Fitting a nanobody to the endoribonuclease YbeY

This site on YbeY, from a gammaproteobacterium, mixes acidic and basic side chains with aromatic and aliphatic ones across helix, strand and loop. The chemical problem is to cover the greasy parts without stranding a polar group or crowding like charges. All structures and binding effects here come from computation, and none has been measured.

The target sequence is: MKIAAEIQFASSSQDLPSESDIEDWIRETLCEGGRDRAELTIRVVDEEEITSLNSRYRHCNSPTDVLAFPHQLPGEIETDLLGDVVVCAGVVNEQAIKYQVDRQAHWARIIAHGILHLLGFDHEQPQSTLVMETAESAILSRLGLRHPELHGHAS

The starting nanobody is: QVQLVESGGGLVQAGGSLRLSCAASGSSFIYYALGWYRQAPGKQRELVATINIFGSIHYADSVKGRFTISRDNAKNTVYLQMNSLKPEDTAVYYCRHATLGGDGYGGYWGQGTQVTVSS

Folding the sequences together gives this model.
């Protein structure tokens, strides 16, 4: 498995997952997605930066928990570069408190969710939503993490 | 309305060096992911190096340790420093300025500059 992940901590939050935890979550997500070769960036930011990105590239003037930017090229150009995932620390931490979810499990789900989008998963239809959520549940289970929304769905 | 002009290509002996430049006309240079791609005769265009808006750099395995991508935002220019060139590096080199996100087809390509490495 040849994985190159650049993890950028660009947040003032003191409540961040460790680099080694994020690396484990990346590895498990890529394994579930059937990729043994990948390069990607995980950037952890605060609300100002993710709101600016959301406004510029999604035309939404509000913060969000995660943005995924696939590096997709015309089909004749092949690469191991998946793209970028940007995660807002404050939003994710607030969600963990609000939803009464273990912070580690919530971070892992959000990062896995972003990477699954880079791999082409979506949740636009009921069937694709089930596939994506089943993948998220499997990833978290192998990591030994419990997330109420996924465990209820998976059972 | 972005126009990309590559320069710096040419003929060089194996083991030599070249520096490619790609100057962009137009605004908003800092909002693009920048990259170099190459296409040898009869082959598909392949990624050589990229630098995203977050400063993350990716290289193809075949060029790691030999090529360096960099950007100069004041000059609206992206560079590719190519060292220890090999005959298999012979190709037309294209720069690309890509919009961040979406389907990946957005953005602009240059016209290409020929690099020929003789043995």
């Amino acid at each position: 498995m040849k994985i190159a992940a650049e993890i950028q901590f660009a947040s003032s939050s003191q409540d961040l997952p460790s680099e080694s935890d994020i690396e484990d979550w990346i590895r498990e997500t890529l394994c579930e997605g059937g990729r043994d070769r990948a390069e990607l960036t995980i950037r952890v930011v605060d609300e100002e930066e993710i709101t600016s990105l959301n406004s510029r590239y999604r035309h939404c003037n509000s913060p969000t928990d995660v943005l995924a930017f696939p590096h997709q090229l015309p089909g004749e150009i092949e690469t191991d570069l998946l793209g970028d995932v940007v995660v807002c620390a404050g939003v994710v931490n607030e969600q963990a408190i609000k939803y009464q979810v273990d912070r580690q499990a919530h971070w892992a789900r959000i990062i896995a969710h972003g990477i699954l989008h880079l791999l082409g998963f979506d949740h636009e239809q009921p069937q694709s939503t089930l596939v994506m959520e089943t993948a998220e549940s499997a990833i978290l289970s192998r990591l030994g993490l419990r997330h109420p929304e996924l465990h209820g769905h998976a059972s | 309305q972005v126009q990309l002009v590559e320069s710096g290509g040419g003929l060089v002996q194996a083991g030599g060096s070249l520096r490619l430049s790609c100057a962009a006309s137009g605004s908003s240079f800092i909002y693009y992911a920048l990259g170099w791609y190459r296409q040898a005769p009869g082959k598909q265009r392949e990624l050589v190096a990229t630098i995203n808006i977050f400063g993350s750099i990716h290289y193809a395995d075949s060029v790691k340790g030999r090529f360096t991508i960099s950007r100069d935002n004041a000059k609206n220019t992206v560079y590719l420093q190519m060292n220890s060139l090999k005959p298999e590096d012979t190709a037309v080199y294209y720069c690309r300025h890509a919009t961040l996100g979406g389907d990946g087809y957005g953005g602009y390509w240059g016209q290409g500059t020929q690099v020929t490495v003789s043995s």

Numbering runs sequentially along each chain, without an antibody scheme. Every substitution is in the binder, and each variant is built on and compared with the running best.

Phe54His changes a CDR2 ring that lies against the target's Arg43, Leu53, Asp84 and Val86. It is predicted to weaken binding greatly, and no reliable pose emerges. The smaller, more polar imidazole probably covers this partly hydrophobic patch poorly.

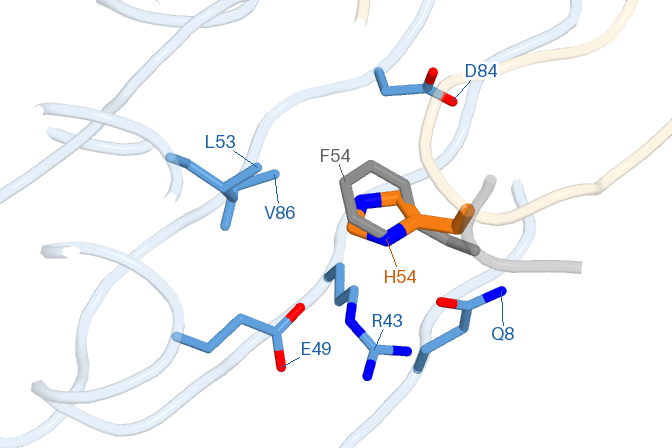
Phe54His near target Arg43, Leu53, Asp84 and Val86, with the old side chain gray, the new one orange and target residues blue. Throughout, dashed lines are the polar contacts of just the one model drawn; the description keeps to bonds found in a majority of the models.

Gly101Asp replaces a CDR3 residue that only grazes target Phe69. Predicted affinity increases, and this becomes the running best. The aspartate merely brushes target His59, but binder Ile30 now meets target Arg56 and Tyr57, and binder Tyr32 meets target Phe69. Replacing a flexible glycine may help by settling the loops.

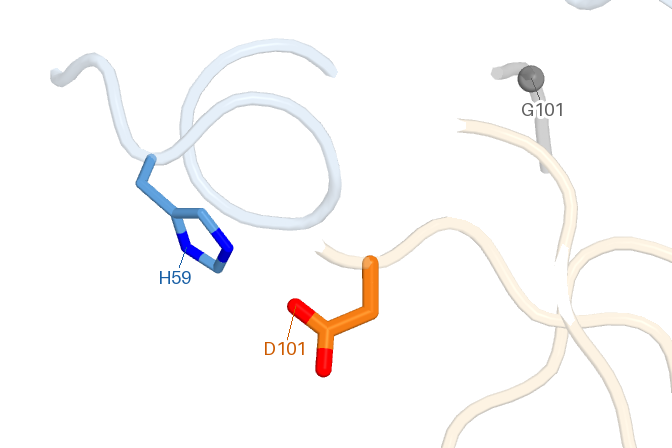
Gly101Asp near target His59, with the old binder laid onto the new pose.

His58Tyr alters a CDR2 residue that hydrogen-bonds to target Glu39 and rests on Leu81. It renders the modelled binder stickier and is carried forward. Tyrosine contacts both residues without that bond, while binder Tyr32 switches its hydrogen bond from target Asp84 to the Pro70 backbone. The gain may owe as much to such adjustments as to the larger ring.

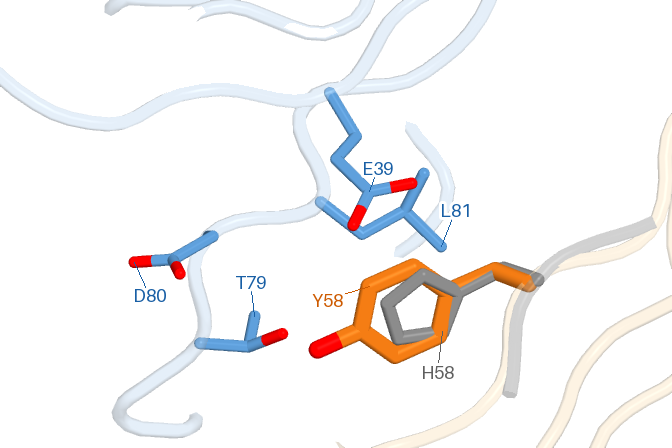
His58Tyr beside target Glu39, Thr79, Asp80 and Leu81.

Ala33Tyr enlarges a CDR1 side chain touching target His71. With it, the binder is expected to bind less avidly. The ring finds no new partner, and its neighbor Tyr32 swings from target Pro70 back to Asp84. In this setting, the bulk seems to disturb the loop for little return.

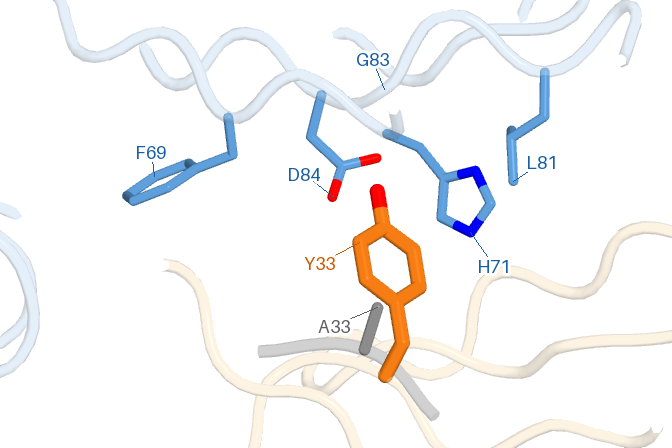
Ala33Tyr among target Phe69, His71, Leu81 and Asp84.

Ala98Glu puts a charge where CDR3 lightly touches target Pro70 and His71. It weakens predicted binding. Glutamate hydrogen-bonds to His71, but binder Tyr32 loses its hold on target Tyr57, Phe69 and Pro70, probably the greater cost.

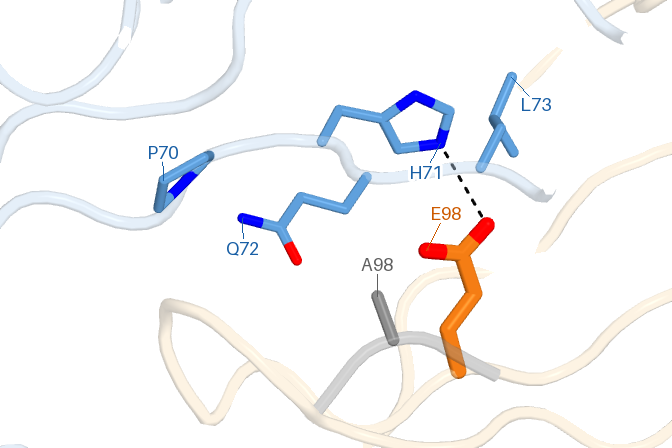
Ala98Glu beside target Pro70, His71, Gln72 and Leu73.

Phe29Ser removes a CDR1 ring with no lasting target contact. Computed affinity decreases. Serine makes no steady contact either, so the interface offers no clear explanation.

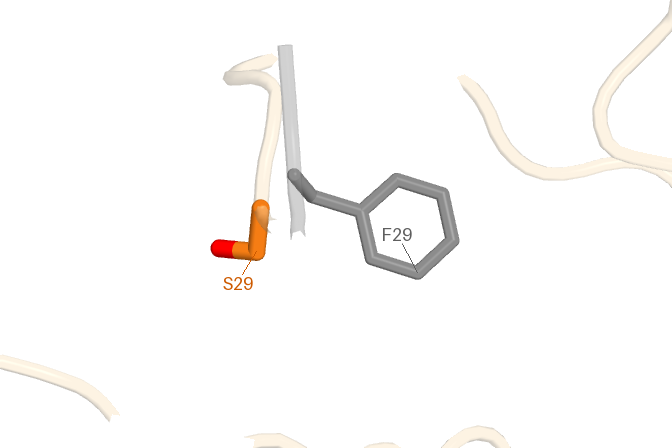
Phe29Ser, with the old binder laid onto the new pose and no target residue close enough to draw.

Thr99Trp replaces a CDR3 residue that skims target Tyr57. It makes the binder far less sticky in the prediction. The indole finds no stable partner, and may be too large for the loop's shape.

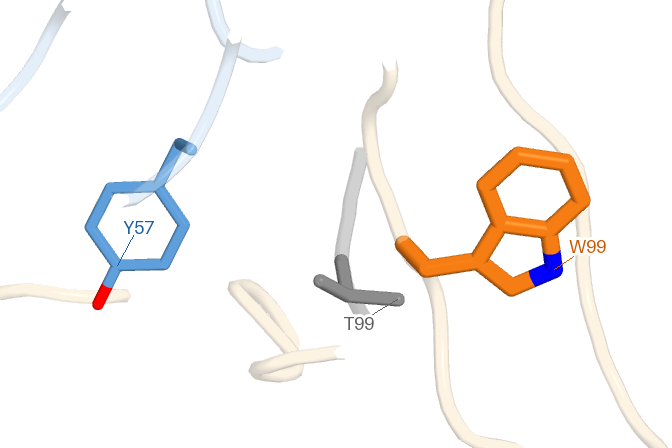
Thr99Trp near target Tyr57.

Tyr32Phe deletes the hydroxyl from a CDR1 residue that contacts target Tyr57, Phe69, Pro70 and His71 and hydrogen-bonds to the Pro70 backbone. The binder is then expected to bind far less avidly. Phenylalanine keeps only Tyr57, and binder Arg96 loses its salt bridge to target Glu76. The hydroxyl apparently anchors the ring.

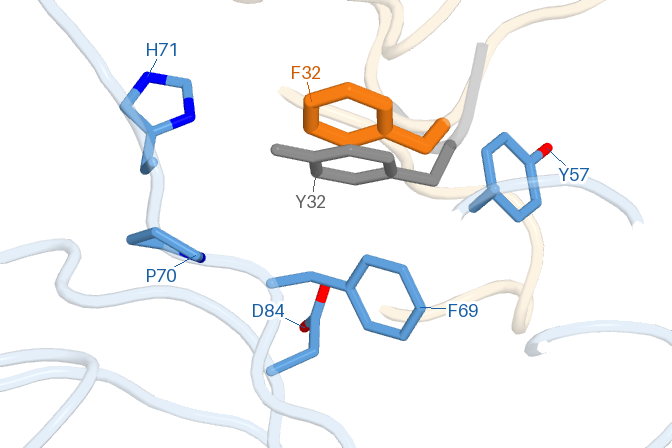
Tyr32Phe among target Tyr57, Phe69, Pro70, His71 and Asp84.

Tyr31Ile, Ile53Trp and Tyr105Gln come together. In the binder, Tyr31 hydrogen-bonds through its backbone to target Tyr57, Ile53 grazes target Leu53 and Tyr57, and Tyr105 lies along the target's Pro70 to Leu73 stretch. The set greatly weakens predicted binding and leaves no trustworthy pose. Lost aromatic surface or crowding by tryptophan could be responsible, but the effects cannot be separated.

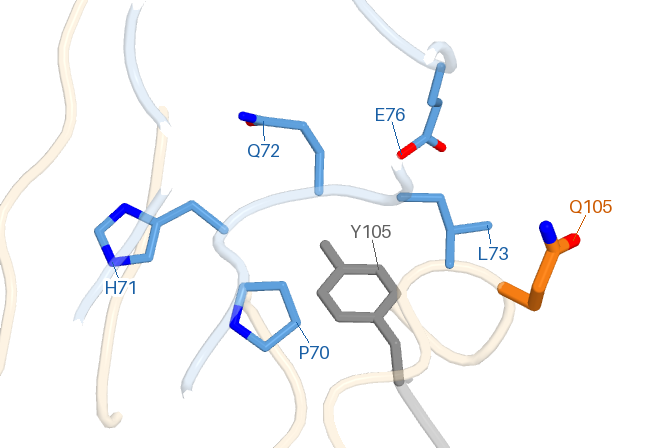
Tyr105Gln near target Pro70, His71, Gln72 and Leu73, with the variant laid onto the earlier design's pose.

Ala98Ile returns to the alanine beside target Pro70 and His71. Predicted affinity stays about the same, and alanine is retained. Isoleucine reaches target His71 and Leu73, so the position seems to accept nonpolar bulk more readily than a carboxylate, without profiting from it.

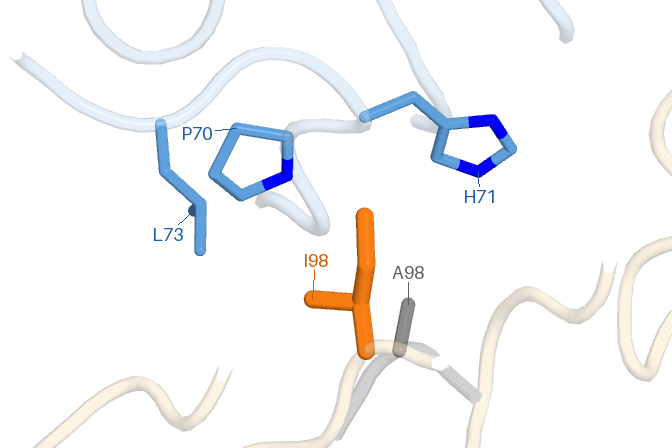
Ala98Ile beside target Pro70, His71 and Leu73.

Phe29Ser, Ala33Tyr and Leu100Phe combine changes at a residue with no steady contact, one touching target His71, and a CDR3 leucine against target Tyr57, Arg58 and Phe69. Together they render the modelled binder stickier and give the new running best. Binder Phe100 sits against target Tyr57, Phe69 and Pro70. Binder Tyr33 now hydrogen-bonds to the target's Phe69 backbone and Asp84, which binder Tyr32 also engages. Ser29 still has no partner. Since Phe29Ser and Ala33Tyr each fared worse alone, context evidently matters, but Leu100Phe is never tested alone and cannot take sole credit.

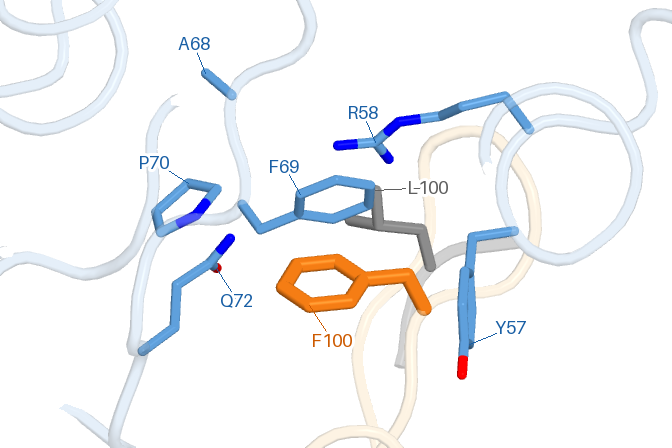
Leu100Phe among target Tyr57, Arg58, Phe69 and Pro70.

Tyr32Phe, Tyr33Met and Phe54Leu alter both tyrosines bonded to target Asp84 and the ring over target Arg43, Leu53 and Val86. With these, the binder is expected to bind far less avidly. The pose shifts, both tyrosine bonds to Asp84 vanish, and binder Leu54 holds only Arg43. This fits the earlier losses at positions 32 and 54, though the blame cannot be apportioned.

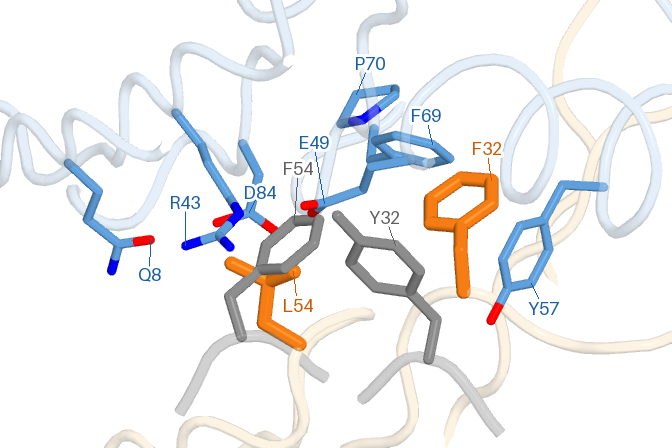
Phe54Leu and Tyr32Phe near target Arg43, Tyr57, Phe69, Pro70 and Asp84.

Ser56Ala removes a CDR2 hydroxyl that hydrogen-bonds to target Glu6, Gln8 and Thr41. It leaves predicted binding essentially as is, and serine stays. Alanine simply rests on Thr41. Those bonds may do little more than repay the cost of displacing water.

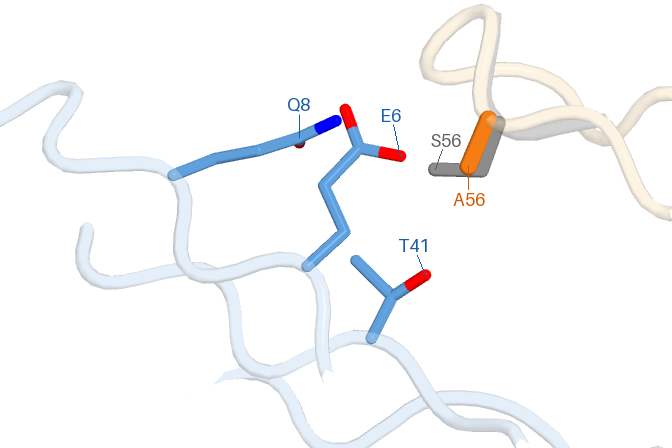
Ser56Ala beside target Glu6, Gln8 and Thr41.

Tyr59Gly, Phe100Trp and Tyr105Thr change rings that respectively graze target Glu39, cover Tyr57, Phe69 and Pro70, and touch Gln72. Computed affinity decreases. Binder Gly59 and Thr105 make no steady contact, while Trp100 trades target Tyr57 for Arg58. Reduced aromatic coverage is a plausible cause, with no single substitution implicated.

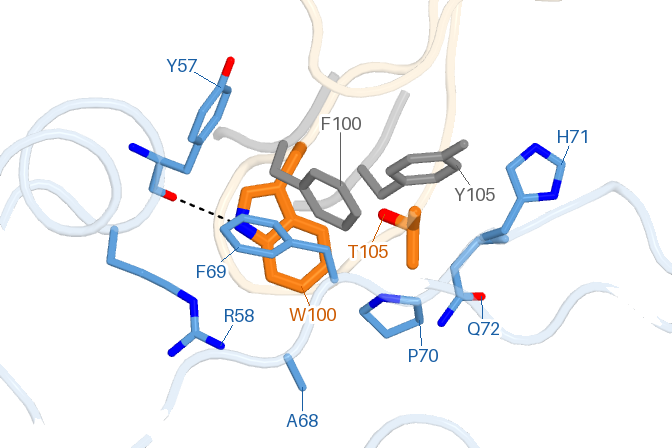
Phe100Trp and Tyr105Thr near target Tyr57, Arg58, Phe69, Pro70 and Gln72.

Tyr58His reverts a residue that now contacts target Glu39 and Leu81 and hydrogen-bonds to Thr79. The modelled binder is about as sticky as before, and tyrosine remains. Histidine keeps those partners and adds a hydrogen bond to Glu39. Tyrosine's earlier advantage therefore seems to depend on the surrounding residues.

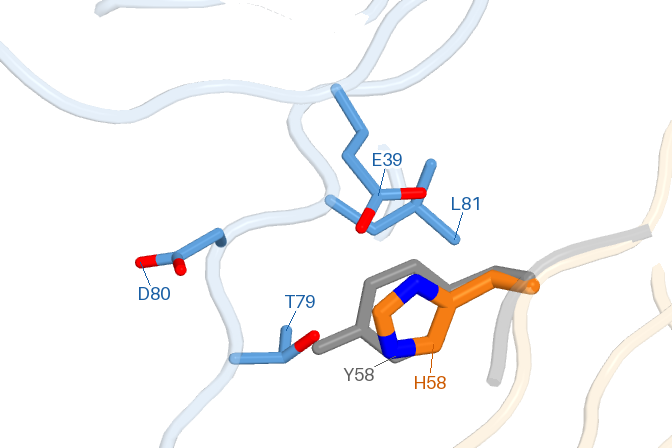
Tyr58His beside target Glu39, Thr79, Asp80 and Leu81.

Ile53Tyr, Tyr58Asp and Gly102Arg alter an isoleucine on target Tyr57, the ring by target Glu39 and Leu81, and a CDR3 glycine whose backbone bonds to target Tyr57 and Arg58. The binder is expected to bind less avidly. Its Tyr53 adds contact with target Leu53 and its Arg102 reaches target His59, but its Asp58 sits close to the like-charged Glu39. Repulsion is a likely contributor, though it is not isolated here.

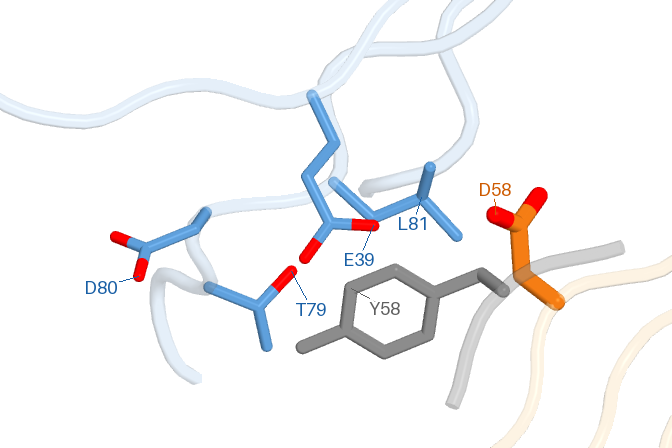
Tyr58Asp beside target Glu39, Thr79, Asp80 and Leu81.

The best design overall carries Phe29Ser, Ala33Tyr, His58Tyr, Leu100Phe and Gly101Asp. It is predicted to bind far better than the starting nanobody, with a confidently modelled interface.

Its sequence is: QVQLVESGGGLVQAGGSLRLSCAASGSSSIYYYLGWYRQAPGKQRELVATINIFGSIYYADSVKGRFTISRDNAKNTVYLQMNSLKPEDTAVYYCRHATFDGDGYGGYWGQGTQVTVSS

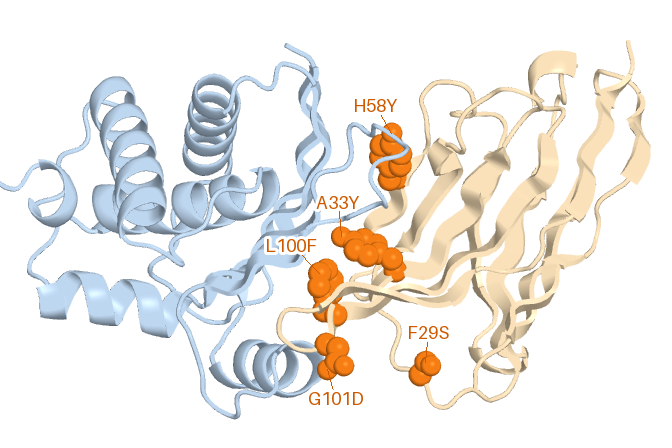
The final complex, with the target pale blue, the binder pale orange and side chains that differ from the start as orange spheres.

For this target, the predictions favor aromatic rings with well-placed polar groups. The clearest preferences are binder Phe54 over target Arg43, Leu53 and Val86, and binder Tyr32, hydroxyl intact, among target Tyr57, Phe69 and Asp84. Binder Tyr33 and Phe100 extend this cluster, but are supported only in combination with each other and Ser29. Aspartate is favored over glycine at binder position 101, near target His59. Position 58 takes tyrosine or, in the final context, histidine against target Glu39 and Leu81, while position 56 accepts serine or alanine and position 98 alanine or isoleucine.

The predictions argue against histidine at 54, phenylalanine at 32, glutamate at 98, tryptophan at 99 and, less certainly, an acid at 58 facing target Glu39. They favor a new contact only when the established aromatic core keeps its hold.